The target is a translation initiation factor from Cyanophyceae, or possibly one domain of it: MTKNRVVYREFGAPDEDDQTQNEVELPPHQQNVRIQVTRRGRGGKTVTEVTGFQTTTEVLAKLTKQLKNQCGAGGTAKEQAIEIQGDCSQKILQFLVGLGYKAKISGK

The starting binder is a 116-residue nanobody: QVQLVESGGGLVQPRGSLRLSCAASGFTSPILRLSWYRQAPGKEREMVSTINTVVGYTNYSDSVKGRFTISRDNAKNTVYLHMNSLKPEDTAVYYCNAKLLDSSPWGQGTQVTVSS

Predicted starting complex, target first:
Amino acid sequence: MTKNRVVYREFGAPDEDDQTQNEVELPPHQQNVRIQVTRRGRGGKTVTEVTGFQTTTEVLAKLTKQLKNQCGAGGTAKEQAIEIQGDCSQKILQFLVGLGYKAKISGK
Amino acid sequence: QVQLVESGGGLVQPRGSLRLSCAASGFTSPILRLSWYRQAPGKEREMVSTINTVVGYTNYSDSVKGRFTISRDNAKNTVYLHMNSLKPEDTAVYYCNAKLLDSSPWGQGTQVTVSS
């Protein structure tokens, strides 16, 4: 949805405004985040999926880095979701609640 | 262990400004939120402002919204409370609080007095 008015620039308009105006970001306490341990693929690898974010790509990347560090595991950000290798649901819950998110482990 | 040291309190005239500082040290786990609380004599300690250290989200109580600004200096591990348009009812001991993964230490407080 970014940059639909691409053909012209207003003189004096800063480029940084376009980057901040087009990204969705809700306060953490308004984001109902779900944490679910699943098995993926044919190998049955255990992963912890964290979904329900309504935030920017930049924030999601920061969260992913911190969760990988807390869990001592690999992981990646996806669209409004984070995937961490292994079962790290309890640490992820503590971390996100500590940051102010409404986080829950699914299946409880 | 984590230590939080507040500074910058003092006596100030109504409609004046003051900047409080809270320096954090000794932490071995990440600090997730930094907050300012205040307690006036005979009253319960109340939240003033909080900042999320990972995502940067800030929040303010209704009584200070638009007058106070919380900010953080990552290079110094310090959080600030910029207080503008001060009123006598802002008189209180101001406390810094950190939320870590496993604990929530408090500072010892700094007195702010707004003369009437």
């Amino acid at each position: 949805m970014t940059k639909n008015r691409v053909v012209y620039r207003e003189f004096g308009a800063p480029d940084e405004d376009d980057q901040t105006q087009n990204e969705v970001e809700l306060p953490p306490h308004q984001q109902n985040v779900r944490i679910q341990v699943t098995r993926r693929g044919r190998g049955g690898k255990t992963v912890t999926e964290v979904t329900g974010f309504q935030t920017t790509t930049e924030v999601l990347a920061k969260l992913t880095k911190q969760l990988k560090n807390q869990c001592g595991a690999g992981g990646t950000a996806k669209e409004q979701a984070i995937e961490i290798q292994g079962d790290c649901s309890q640490k992820i819950l503590q971390f996100l609640v500590g940051l102010g998110y409404k986080a829950k482990i699914s299946g409880k | 262990q984590v230590q939080l040291v507040e500074s910058g309190g003092g006596l100030v005239q109504p409609r004046g400004s003051l900047r409080l500082s809270c320096a954090a040290s000794g932490f071995t786990s990440p600090i997730l939120r930094l907050s300012w609380y205040r307690q006036a004599p005979g009253k319960e300690r109340e939240m003033v402002s909080t900042i999320n250290t990972v995502v940067g989200y800030t929040n303010y109580s209704d009584s200070v919204k638009g007058r106070f600004t919380i900010s953080r200096d990552n290079a110094k591990n310090t959080v600030y409370l910029h207080m503008n348009s001060l009123k006598p009812e802002d008189t209180a001991v101001y406390y810094c609080n950190a939320k870590l993964l496993d604990s929530s230490p408090w500072g010892q407080g700094t007195q702010v007095t707004v003369s009437s």

The site centers on two helical stretches of the target, one bearing V59, L63 and Q66, the other Q94, F95, G98 and L99, with P27, P28 and H29 alongside. Numbering runs sequentially along each chain, without an antibody scheme. All structures and binding outcomes here are computed, not measured. Each trial modifies the working design, which changes only when a variant improves on it.

## Trial 1: K99R + L101M

Q: In the binder's CDR3, K99 rests on target G98, and L101 on target Q94 and F95. What does K99R + L101M do?

A: The pair is predicted to stabilize the complex and is carried forward. R99 still meets G98, while M101 adds target K91 to leucine's contacts. Methionine's longer, flexible chain may help, though neither replacement is tested alone.

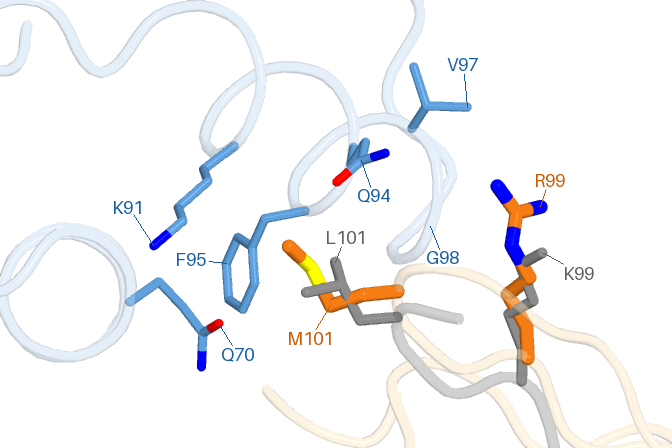
L101M and K99R near target K91, Q94, F95 and G98, with old side chains gray, new ones orange and target residues blue. These views use one predicted model apiece and draw its polar contacts as dashes; a bond that most other predictions lack is treated as absent in the text.

## Trial 2: P30I + R99K

Q: Binder P30, in CDR1, grazes target Q70, and R99 lies against target G98. How does P30I + R99K fare?

A: It is predicted to be advantageous and joins the working design. I30 brushes target Q66, Q70 and F95, and K99 keeps the G98 contact. Isoleucine may supply useful nonpolar surface, but such light contacts explain little.

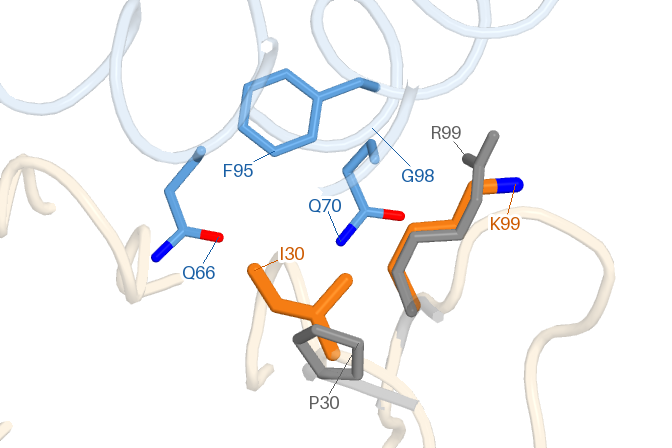
P30I and R99K near target Q66, Q70, F95 and G98, with the old binder laid onto the new pose.

## Trial 3: Y57R + D102Q

Q: Binder Y57, in CDR2, contacts target Y8, P27, P28 and H29, while D102, in CDR3, hydrogen-bonds to target Q94. What follows from Y57R + D102Q?

A: Severe destabilization is predicted, with no reliable pose, so both are dropped. Giving up the ring's packing and changing a hydrogen-bonding partner together may cost too much.

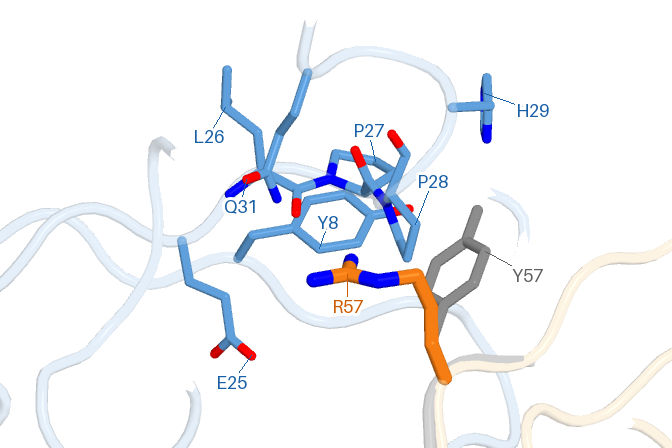
Y57R laid onto the earlier pose, near target Y8, P27, P28 and H29.

## Trial 4: R33I + V55I + L100T

Q: Binder R33 (CDR1) hydrogen-bonds to the backbone of target G98 and touches G98 and L99. Binder V55 (CDR2) meets target V59 and L63, and L100 (CDR3) has no consistent contact. What about R33I + V55I + L100T?

A: The trio is predicted to stabilize the complex and is kept. In a shifted pose, I33 touches only target L99, I55 adds target P28, and T100 still lacks a steady partner. Binder M101 loses target K91 but gains a backbone hydrogen bond to Q94. Better nonpolar packing may offset arginine's lost bond.

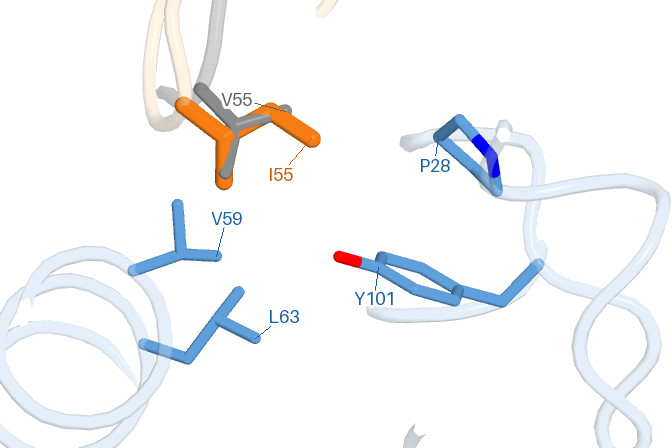
V55I beside target P28, V59 and L63.

## Trial 5: L32V + I55Y

Q: Binder L32, in CDR1, sits against target F95, G98 and L99, and I55 against target P28, V59 and L63. How does the complex respond to L32V + I55Y?

A: The pair is predicted to be highly damaging and is discarded. No dependable pose emerges. Valine may fall short of F95, or tyrosine may crowd the patch at V59.

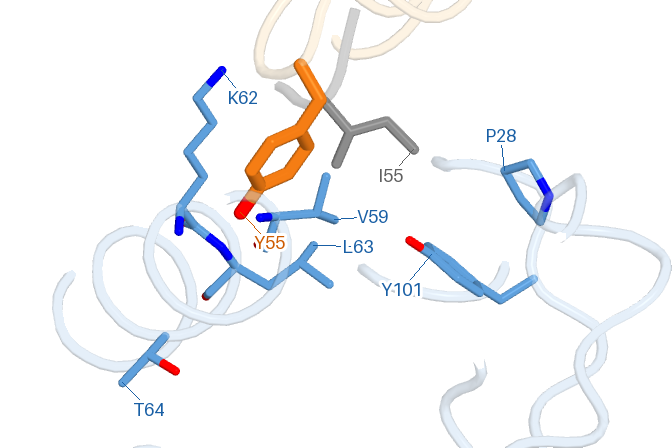
I55Y laid onto the earlier pose, near target P28, V59 and L63.

## Trial 6: L32A + I33V + V54I

Q: Binder L32 covers target F95, G98 and L99, I33 touches that same L99, and V54 (CDR2) meets target K62, Q66 and L99. What does L32A + I33V + V54I bring?

A: It is predicted to destabilize the complex greatly, leaving no credible pose, and is set aside. Shrinking two side chains while enlarging a third plausibly spoils the fit around target L99.

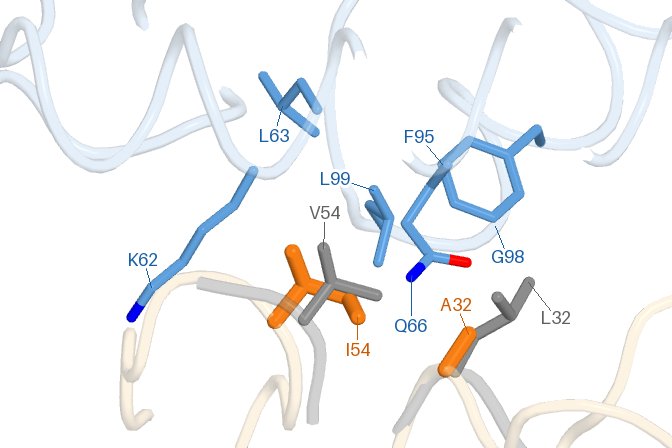
V54I and L32A near target K62, Q66, F95, G98 and L99.

## Trial 7: N52L + V54I + D102G

Q: Binder N52, in CDR2, hydrogen-bonds to the backbone of target L99. Binder V54 contacts target K62, Q66 and L99, and D102 skims target Q94. What is expected of N52L + V54I + D102G?

A: Heavy damage is predicted, so the working design stands. L52 trades the hydrogen bond for packing on target P28 and L99, I54 adds target F95, and G102 has no steady contact. Binder I33 and K99 lose target L99 and G98, respectively, suggesting that extra CDR2 bulk displaces other contacts.

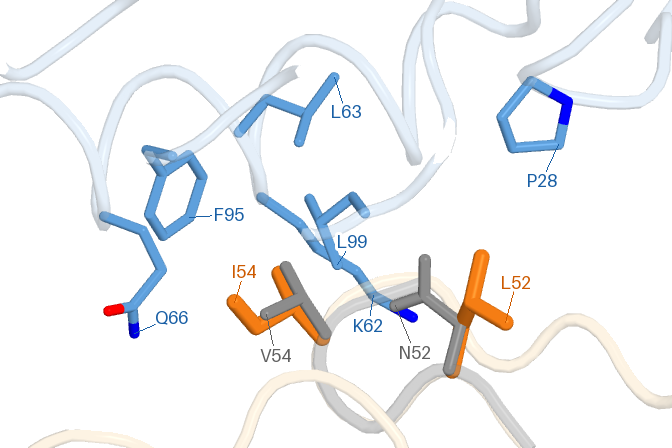
V54I and N52L near target P28, K62, Q66, F95 and L99.

## Trial 8: I55L + Y57R

Q: Binder I55 lies on target P28, V59 and L63, and Y57 on target P27 and P28. Where does I55L + Y57R lead?

A: This pair is predicted to be advantageous and is adopted. The pose shifts: L55 meets target V59, K62 and L63, and R57 forms a salt bridge with target E25, though near the like-charged K62. Binder V54 exchanges target K62 for F95, M101 regains target K91, and the hydrogen bonds from N52 and M101 disappear.

The salt bridge and repacking may outweigh those losses. Y57R also appeared in trial 3, so its effect seems to depend on the accompanying residues.

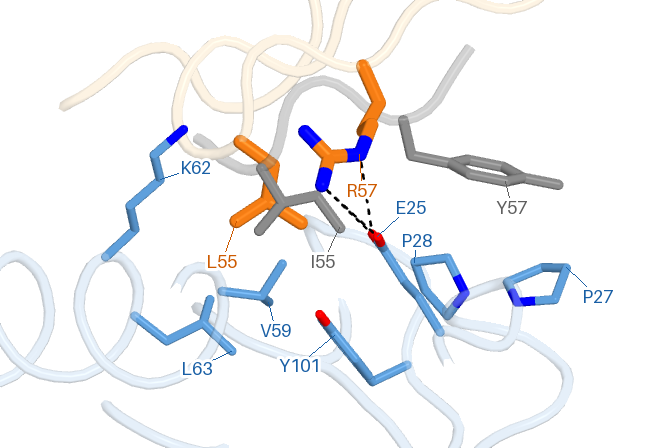
I55L and Y57R near target E25, P28, V59, K62 and L63.

## Trial 9: L32F + R57E

Q: Binder L32 contacts target F95, G98 and L99, while R57 pairs with target E25 near K62. What happens with L32F + R57E?

A: The complex is predicted to be strongly destabilized, with no trustworthy pose, and neither replacement stays. Glutamate could repel E25, and phenylalanine may be too large for leucine's place.

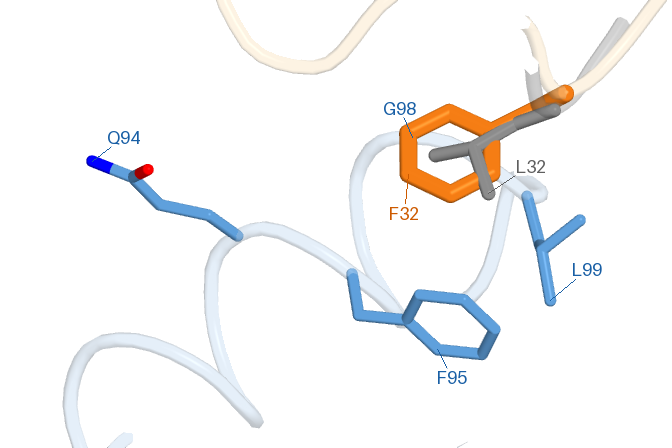
L32F beside target F95, G98 and L99.

## Trial 10: L32I + L55R + D102N

Q: Binder L32 rests on target F95, G98 and L99, L55 rests on target V59, K62 and L63, and D102 grazes target Q94. What results from L32I + L55R + D102N?

A: The set is predicted to be very damaging and is rejected, with no pose reliably defined. R55 would put positive charge on a largely nonpolar patch beside K62, and isoleucine's earlier branching may fit poorly at 32.

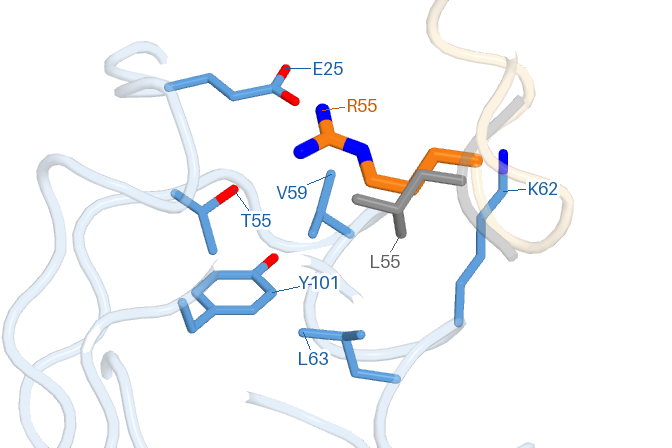
L55R laid onto the earlier pose, near target V59, K62 and L63.

## Trial 11: L55F + D102Y

Q: Binder L55 nestles against target V59, K62 and L63, whereas D102 only brushes target Q94. How do the aromatic rings of L55F + D102Y fare?

A: They are predicted to destabilize the complex sharply and are not retained. No convincing pose remains. As with tyrosine in trial 5, a ring may be too bulky at 55, although Y102 could also be responsible.

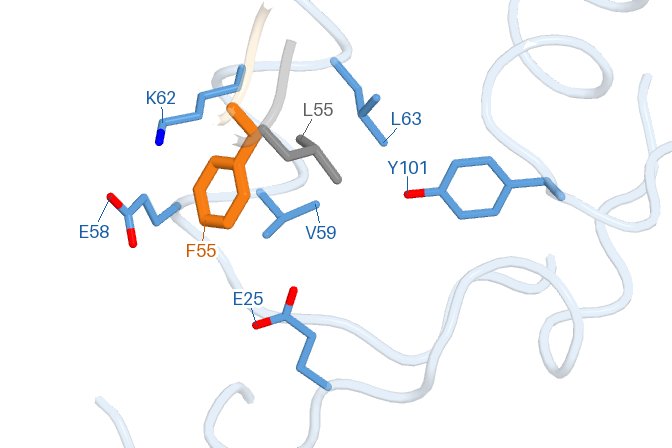
L55F laid onto the earlier pose, near target V59, K62 and L63.

## Trial 12: N52D + L55I

Q: Binder N52 now just grazes target L99, and L55 contacts target V59, K62 and L63. What does N52D + L55I change?

A: The pair is predicted to be damaging, though less drastically, and is dropped. D52 still grazes L99, I55 keeps V59 and L63 and makes a backbone hydrogen bond with K62, and binder R57 is no longer close to K62. These contacts do not explain the decline, but placing a charge beside nonpolar L99 might.

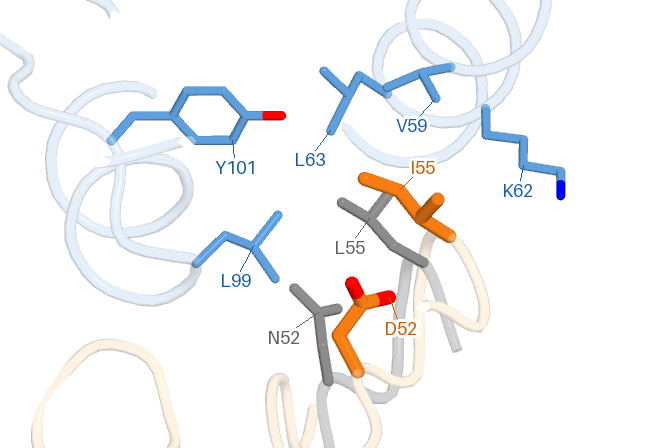
L55I and N52D near target V59, K62, L63 and L99.

## Trial 13: K99R + D102I

Q: Binder K99 leans on target G98, and D102 lightly touches target Q94. What is the effect of K99R + D102I?

A: Both are predicted to be tolerated, with essentially no change, so the working design remains. Each keeps its predecessor's contact. Binder M101 gains target Q70, L55 loses target L63, and R57 no longer sits near target K62. Aspartate therefore seems dispensable at 102 in this setting.

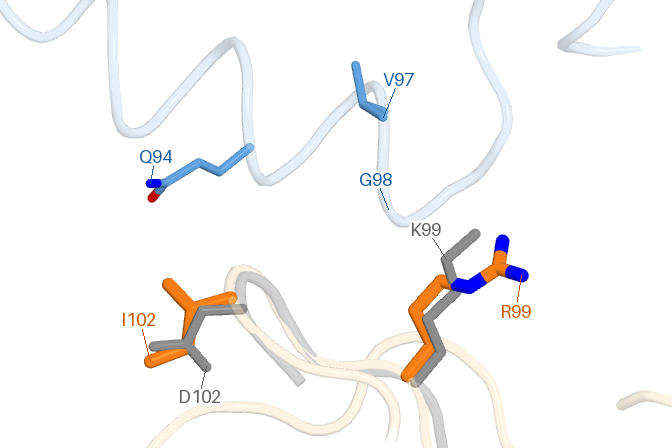
K99R and D102I near target Q94, V97 and G98.

## Trial 14: I30H + V54Y

Q: Binder I30 contacts target Q66, and V54 sits against target Q66, F95 and L99. What comes of I30H + V54Y?

A: Major destabilization is predicted, without a dependable pose, and the pair is abandoned. Tyrosine may overfill the space between the helical stretches, though histidine's share is unknown.

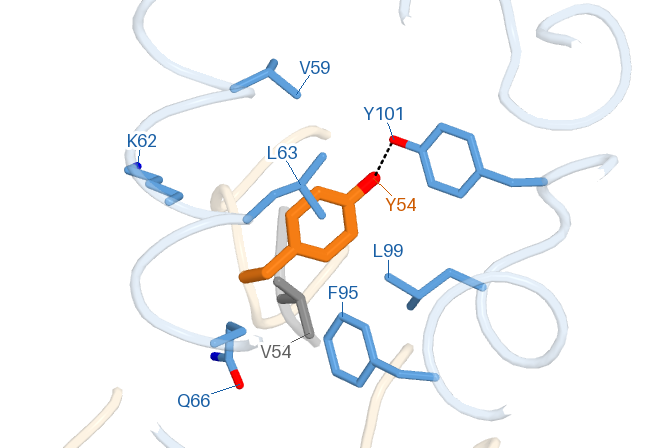
V54Y near target Q66, F95 and L99.

## Trial 15: L32V + L55G

Q: Binder L32 covers target F95, G98 and L99, and L55 covers target V59, K62 and L63. How does L32V + L55G turn out?

A: It is predicted to be severely damaging, yields no reliable pose and is discarded. Trimming both leucines probably removes nonpolar packing from both helical stretches at once.

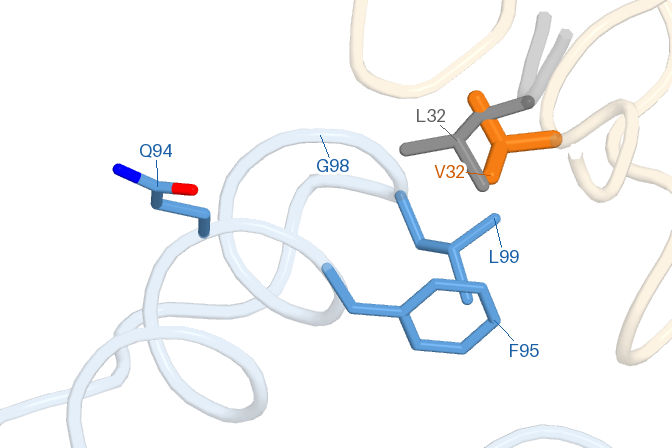
L32V beside target F95, G98 and L99.

## Trial 16: I33R + L55I + D102N

Q: Binder I33 touches target L99, L55 meets target V59, K62 and L63, and D102 skims target Q94. What does I33R + L55I + D102N produce?

A: The trio is predicted to destabilize the complex substantially and is not kept. The binder docks differently: R33 forms salt bridges with target D17 and E79, I55 meets target G52 and Q54, and N102 meets target R40. These contacts apparently cannot make up for leaving the original site.

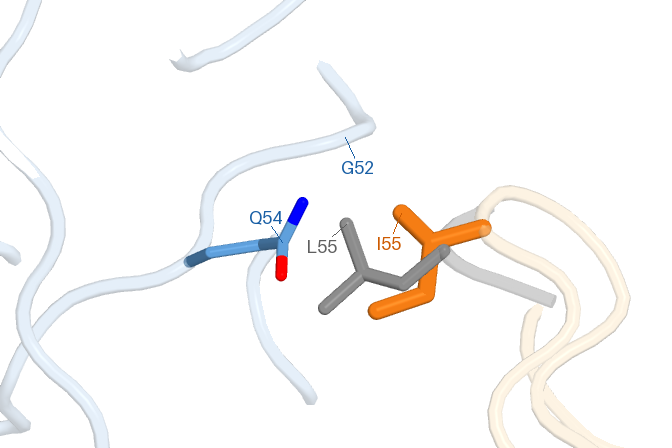
L55I near target G52 and Q54, with the old binder laid onto the new pose.

## Trial 17: L32I + L55Q + K99R

Q: Binder L32 lies against target F95, G98 and L99, L55 against target V59, K62 and L63, and K99 against target G98. What follows from L32I + L55Q + K99R?

A: Serious damage is predicted, with no credible pose, and the set is rejected. Since R99 was accommodated earlier, the reshaped side chain at 32 or the polar one at 55 is the likelier cause.

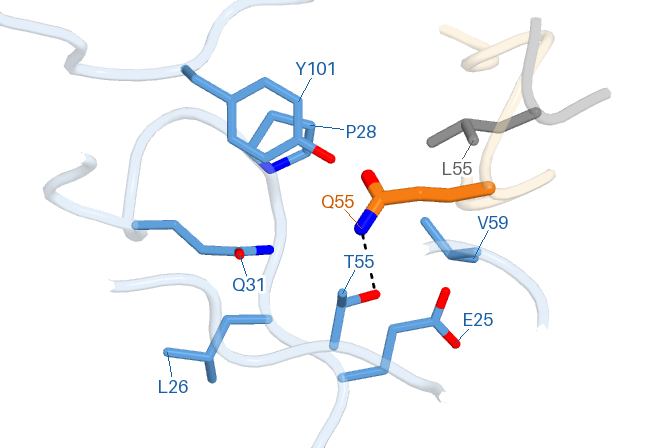
L55Q near target E25, P28 and V59.

## What the target wants

The best design overall comes from trial 8 and carries P30I + R33I + V55L + Y57R + L100T + L101M. It is predicted to bind far better than the start, with a confidently modelled interface.

Its sequence is: QVQLVESGGGLVQPRGSLRLSCAASGFTSIILILSWYRQAPGKEREMVSTINTVLGRTNYSDSVKGRFTISRDNAKNTVYLHMNSLKPEDTAVYYCNAKTMDSSPWGQGTQVTVSS

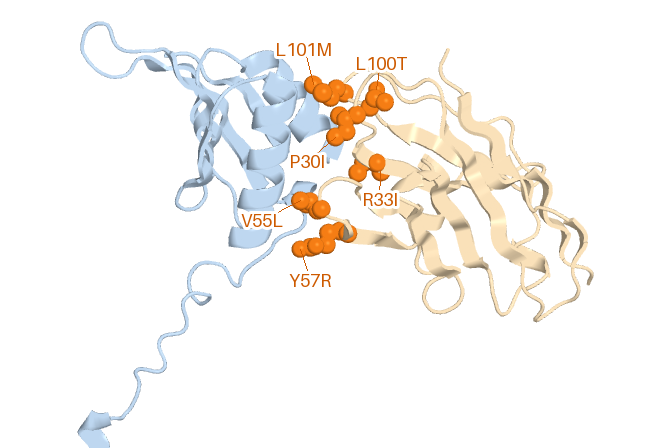
The final complex, with the target pale blue, the binder pale orange and side chains that differ from the start as orange spheres.

The predictions favor a closely fitted, aliphatic core. Binder L32, I33 and V54 surround target L99, with L32 and V54 also reaching target F95. Binder 55 suits a medium-sized nonpolar side chain against target V59 and L63, with leucine in the best design.

At the edges, they favor binder I30 against target Q66, M101 along target K91, Q94 and F95, and a positive R57 facing target E25. Binder 99 accepts lysine or arginine at target G98.

They argue against replacing binder L32 or N52, enlarging V54, putting aromatic, polar, charged or glycine residues at 55, and reversing the charge at 57. Every replacement came with others, so these preferences remain inferences from combinations.